# Substitutions in a minibinder against a bacterial protein

The target is a bacterial large polyvalent protein-associated domain-containing protein, possibly just one domain of it.

Target sequence: MDDILNKDERFRYMLLDRMRTDCEYYLGNGGRNARELWAGDEQLQIEYMVALYNSFDEDSKPQWLTLDEIYEFKELMCDNSYK

Starting binder sequence: MIAFEKVAEWLREEAKKAAEAGDEISKLAYEYVLEMLKLEKAAGNIPDDADDDELLRKYKYDVEKIKEKLKAQ

All structures and effects here were computed rather than measured, with each outcome reflecting how a prediction model scored the interface.

Candidate 1. The substitution L39K greatly underperformed the starting binder in silico. Leu39, in the binder's second helix, had rested against target Asp3, Phe11 and Trp38. With lysine, the model could not place the binder reliably, perhaps because a charge suits this largely hydrophobic patch poorly.

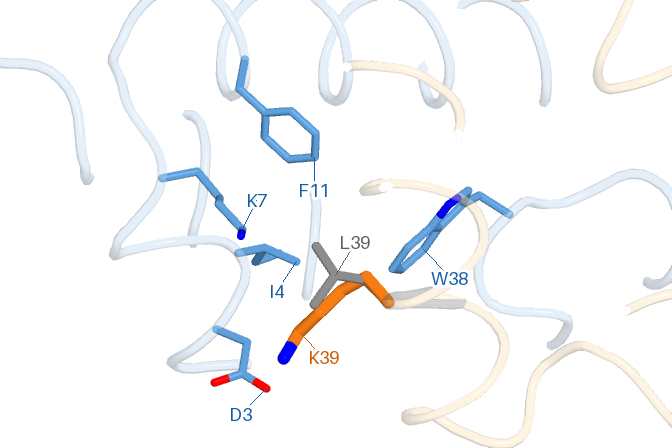
L39K overlaid on the earlier pose, with the old side chain gray, the new one orange, and target Asp3, Ile4, Lys7, Phe11 and Trp38 blue. Dashes in these pictures mark polar contacts in a single prediction; the text counts only contacts that most of the models share.

Candidate 2. D62T, in the third helix, was far superior by the score and became the parent sequence. Asp62 had formed a salt bridge with target Arg18. Threonine kept only the packing, while binder Met36 and Tyr59 also closed against Arg18. Surrounding this arginine with uncharged side chains may have been worth more than pairing its charge.

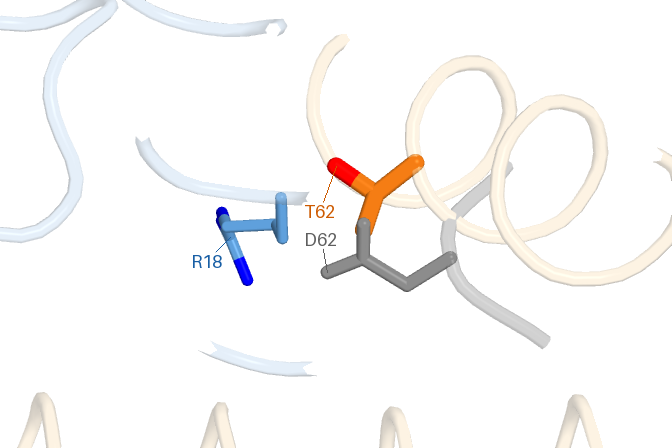
D62T beside target Arg18.

Candidate 3. K69E ranked far below the parent sequence. Lys69, in the third helix, had lain against target Met14, Asp17 and Trp64, forming a salt bridge with Asp17. Glutamate lost that packing and set one negative charge beside another, which probably explains the drop.

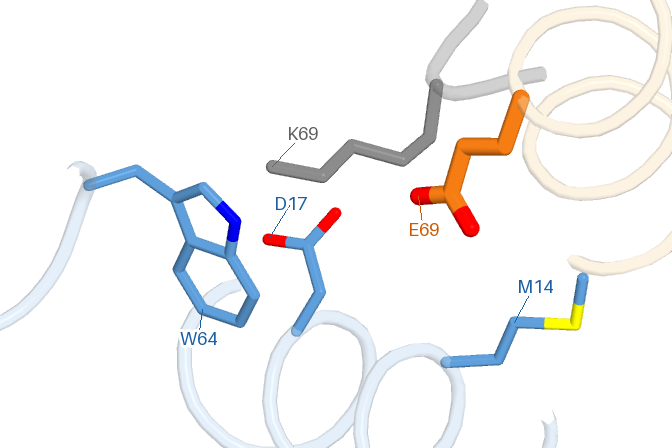
K69E with target Met14, Asp17 and Trp64.

Candidate 4. With A43K, the binder was much less likely to bind, by the model. Ala43, in the second helix, had only grazed target Trp38 and Tyr48. The lysine variant yielded no dependable pose, so crowding beside these aromatic rings is only a possible explanation.

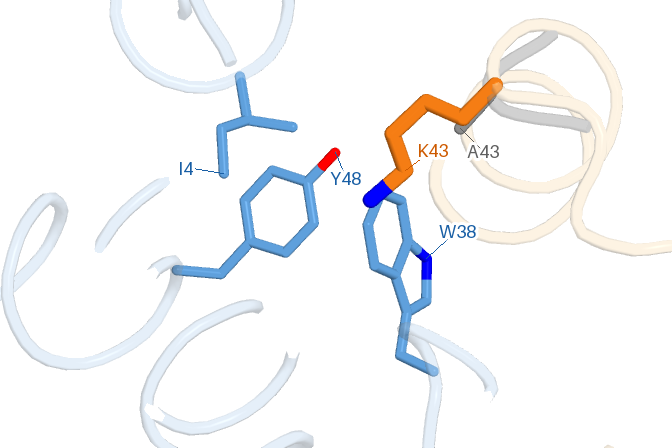
A43K overlaid on the earlier pose, near target Ile4, Trp38 and Tyr48.

Candidate 5. L70V outperformed the parent sequence in silico and was carried forward alongside D62T. Both side chains touched target Met14 from the end of the third helix. With valine, binder Lys69 gained packing against target Tyr13 and binder Gln73 hydrogen-bonded to it, suggesting that the shorter side chain let its neighbors settle closer.

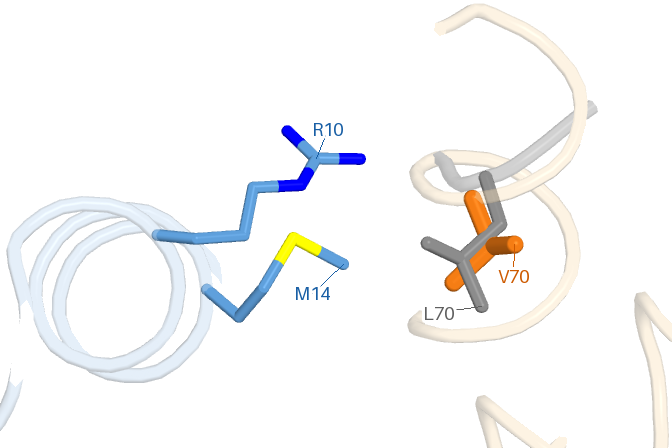
L70V near target Arg10 and Met14.

Candidate 6. E35I was markedly inferior by the score. Glu35, in the second helix, had packed against target Lys7 and Phe11 and paired its charge with Lys7. Isoleucine retained only Phe11, and the binder's new contacts with target Tyr13 also disappeared. Hydrophobic contact alone apparently could not replace the salt bridge.

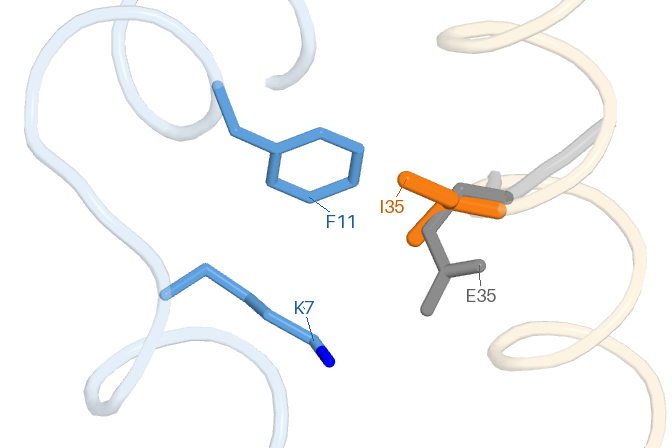
E35I with target Lys7 and Phe11.

Candidate 7. K58T ranked much lower than the parent sequence. From the third helix, Lys58 had reached a target loop region, packing against Glu36 and hydrogen-bonding to the backbone of Arg35 and Leu37. Threonine merely brushed target Arg18 and Glu36. Losing lysine's reach seems to have outweighed any relief from removing its charge near Arg18.

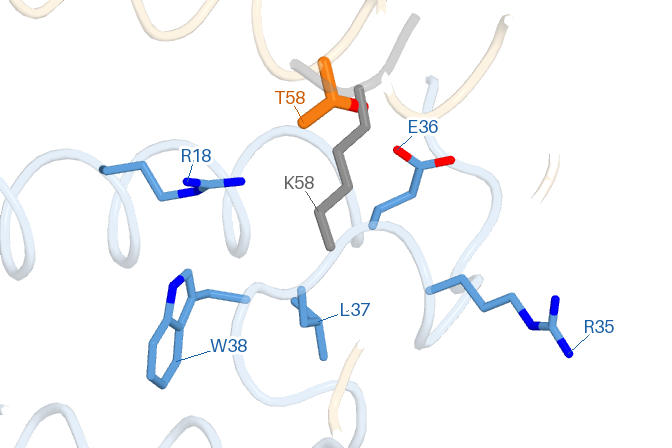
K58T with target Arg18, Arg35, Glu36, Leu37 and Trp38.

Candidate 8. L39W underperformed in silico. In this parent sequence, Leu39 touched target Lys7 and Phe11, and tryptophan kept both while adding Asp3 and Ile4. The broader contact does not explain the decline, though together with the lysine result it suggests a preference for a moderately sized hydrophobic side chain.

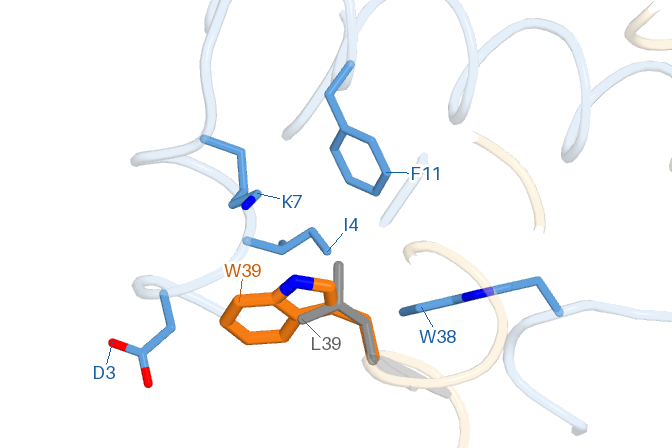
L39W among target Asp3, Ile4, Lys7, Phe11 and Trp38.

Candidate 9. By the model, K69H made the binder far less likely to bind. Histidine still met target Met14, Asp17 and Trp64, but no longer Tyr13, and a hydrogen bond replaced lysine's salt bridge with Asp17. Shorter and usually neutral, histidine probably could not supply the same combination of reach and charge.

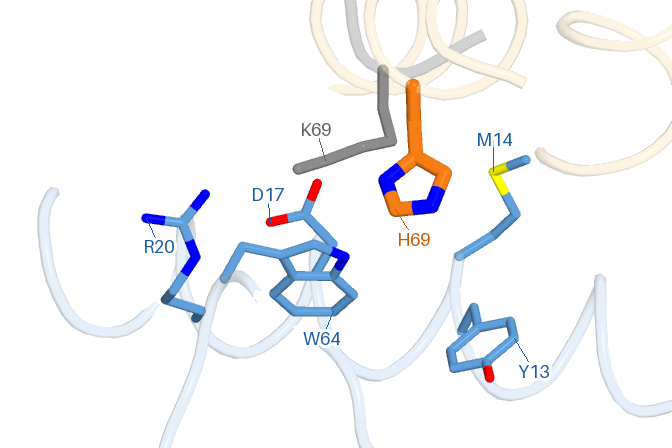
K69H with target Tyr13, Met14, Asp17, Arg20 and Trp64.

Candidate 10. I66Y proved greatly inferior by the score. Ile66, in the third helix, had touched target Met14 and Arg18, whereas tyrosine touched only Met14. Binder Thr62 also lost Arg18, and binder Lys58 lost its bond to the target's Leu37 backbone. The bulky ring may have shifted the whole binder.

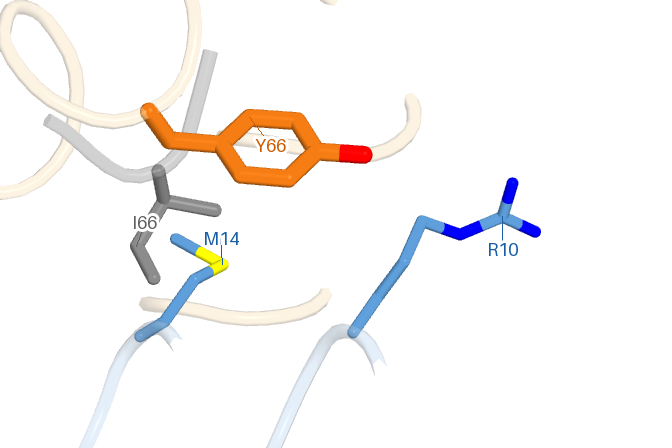
I66Y near target Arg10 and Met14, with the old binder overlaid on the new pose.

Candidate 11. R57K ranked lower than the parent sequence. Arg57, in the third helix, had packed against target Tyr25 and formed a salt bridge with target Glu36. Lysine held no consistent contact despite having the same charge, so arginine's longer reach and flat guanidinium group probably mattered.

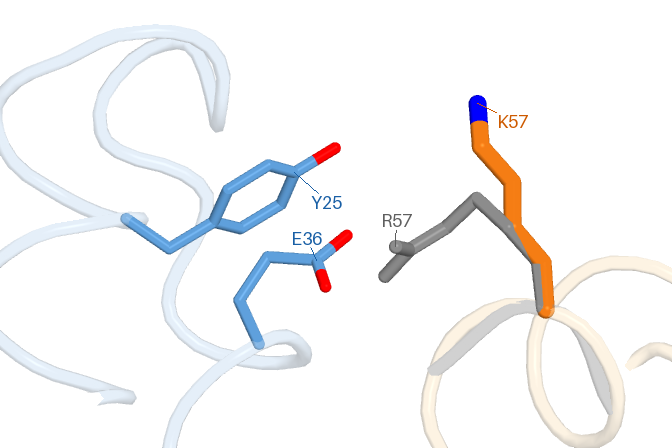
R57K with target Tyr25 and Glu36.

Candidate 12. R57V fell far below the parent sequence by the score. Valine likewise kept neither of arginine's partners, and binder Lys69 and Gln73 both lost target Tyr13. Being short and uncharged, valine had no means of pairing with target Glu36, which may explain the severity.

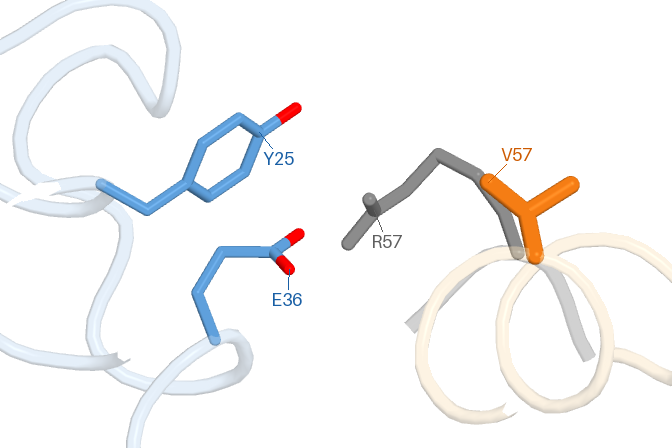
R57V with target Tyr25 and Glu36.

Candidate 13. Y61F underperformed heavily in silico. In the third helix, phenylalanine lay against target Thr21 and Tyr25 just as tyrosine had, so the local contacts do not explain why removing the hydroxyl cost so much. Elsewhere, binder Asn45 lost its hydrogen bond to the target's Trp38 backbone, and binder Lys69 lost target Tyr13 and Trp64.

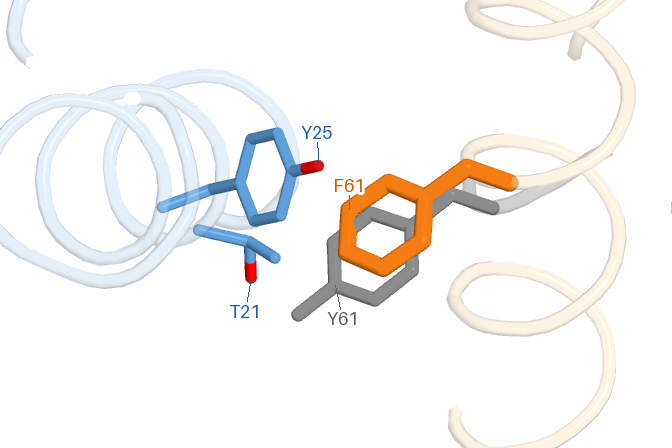
Y61F against target Thr21 and Tyr25.

Candidate 14. A43V left the binder less likely to bind, by the model. Valine packed against target Trp38, which alanine had scarcely reached, but binder Gln73 lost its hydrogen bond to target Tyr13. Since lysine had fared worse still, this position appears to offer little room beyond a methyl group.

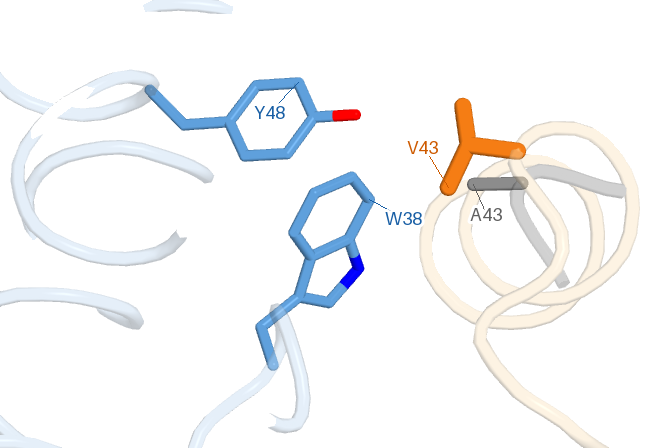
A43V near target Trp38 and Tyr48.

Candidate 15. E40Q ranked higher and joined D62T and L70V in the parent sequence. Glu40, in the second helix, had simply packed against target Trp38. Glutamine, whose amide can donate hydrogen bonds, also bonded to that residue's backbone. Meanwhile, binder Lys58 exchanged its earlier backbone bonds for one to target Glu36 and formed salt bridges with target Asp22 and Glu36. Either change could have contributed.

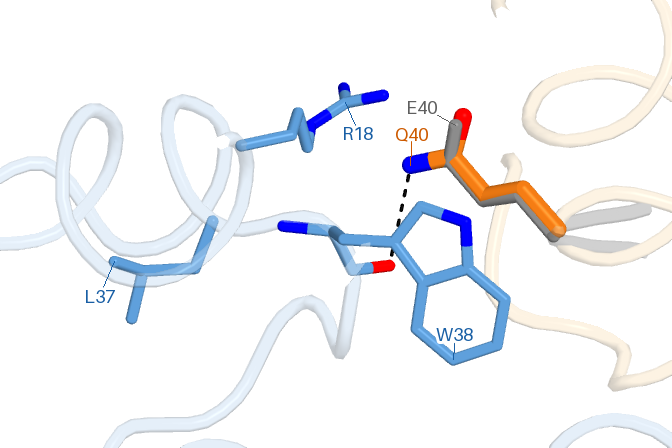
E40Q with target Arg18, Leu37 and Trp38.

Candidate 16. E35I, now made in the new parent sequence, again underperformed by a wide margin in silico. Isoleucine kept target Phe11 but gave up the packing and salt bridge with target Lys7, and binder Arg57 lost its salt bridge too. The same result in two backgrounds strengthens the inference that glutamate's charge matters here.

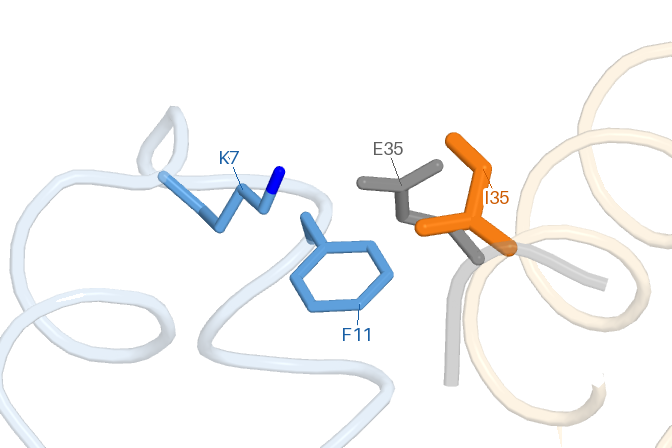
E35I in the updated binder, with target Lys7 and Phe11.

Candidate 17. K69F was inferior by the score. Phenylalanine packed against target Arg10, Tyr13 and Met14 but abandoned Asp17 and Trp64. Its nonpolar contacts may have softened the loss, yet all three replacements for Lys69 removed the salt bridge with Asp17, and all ranked lower.

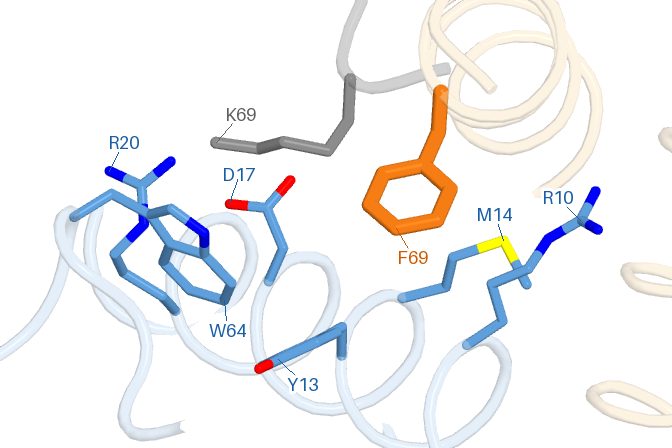
K69F among target Arg10, Tyr13, Met14, Asp17, Arg20 and Trp64.

The best design was candidate 15, carrying E40Q, D62T and L70V. It ranked far above the starting binder, and its interface was predicted with confidence.

Final binder sequence: MIAFEKVAEWLREEAKKAAEAGDEISKLAYEYVLEMLKLQKAAGNIPDDADDDELLRKYKYTVEKIKEKVKAQ

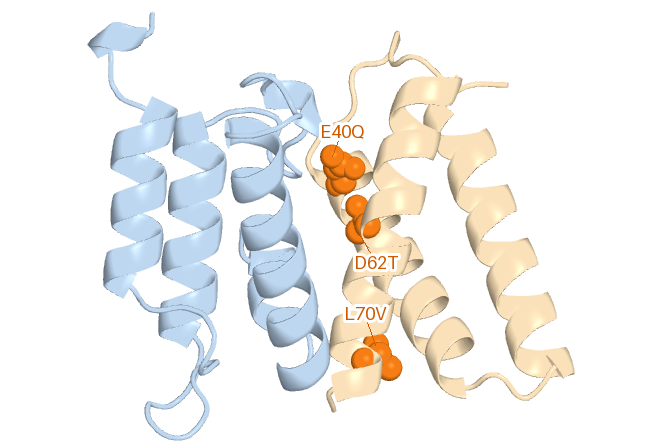
The final complex, with the target pale blue, the binder pale orange and the substituted side chains as orange spheres.

The predictions favor a binder that covers target Phe11 and Met14 with well-fitted hydrophobic side chains: leucine at binder position 39, isoleucine at 66 and valine at 70. Binder Tyr32 and Met36 also cover this patch, though neither was varied. Around it, the model prefers long charged side chains, with binder Glu35 facing target Lys7, Arg57 facing Glu36, Lys58 facing Asp22 and Glu36, and Lys69 facing Asp17. Neutral polar residues are favored at binder position 40, where glutamine meets the target's Trp38 backbone, and at 62, where threonine rests against target Arg18. Tyrosine is preferred to phenylalanine at binder position 61.

The predictions argue against large rings at binder positions 39 and 66, lysine at 39, enlarging Ala43, and placing an acid at 69 beside target Asp17. They also disfavor shortening or neutralizing binder residues 35, 57, 58 and 69, where even exchanging Arg57 for lysine lowered the ranking.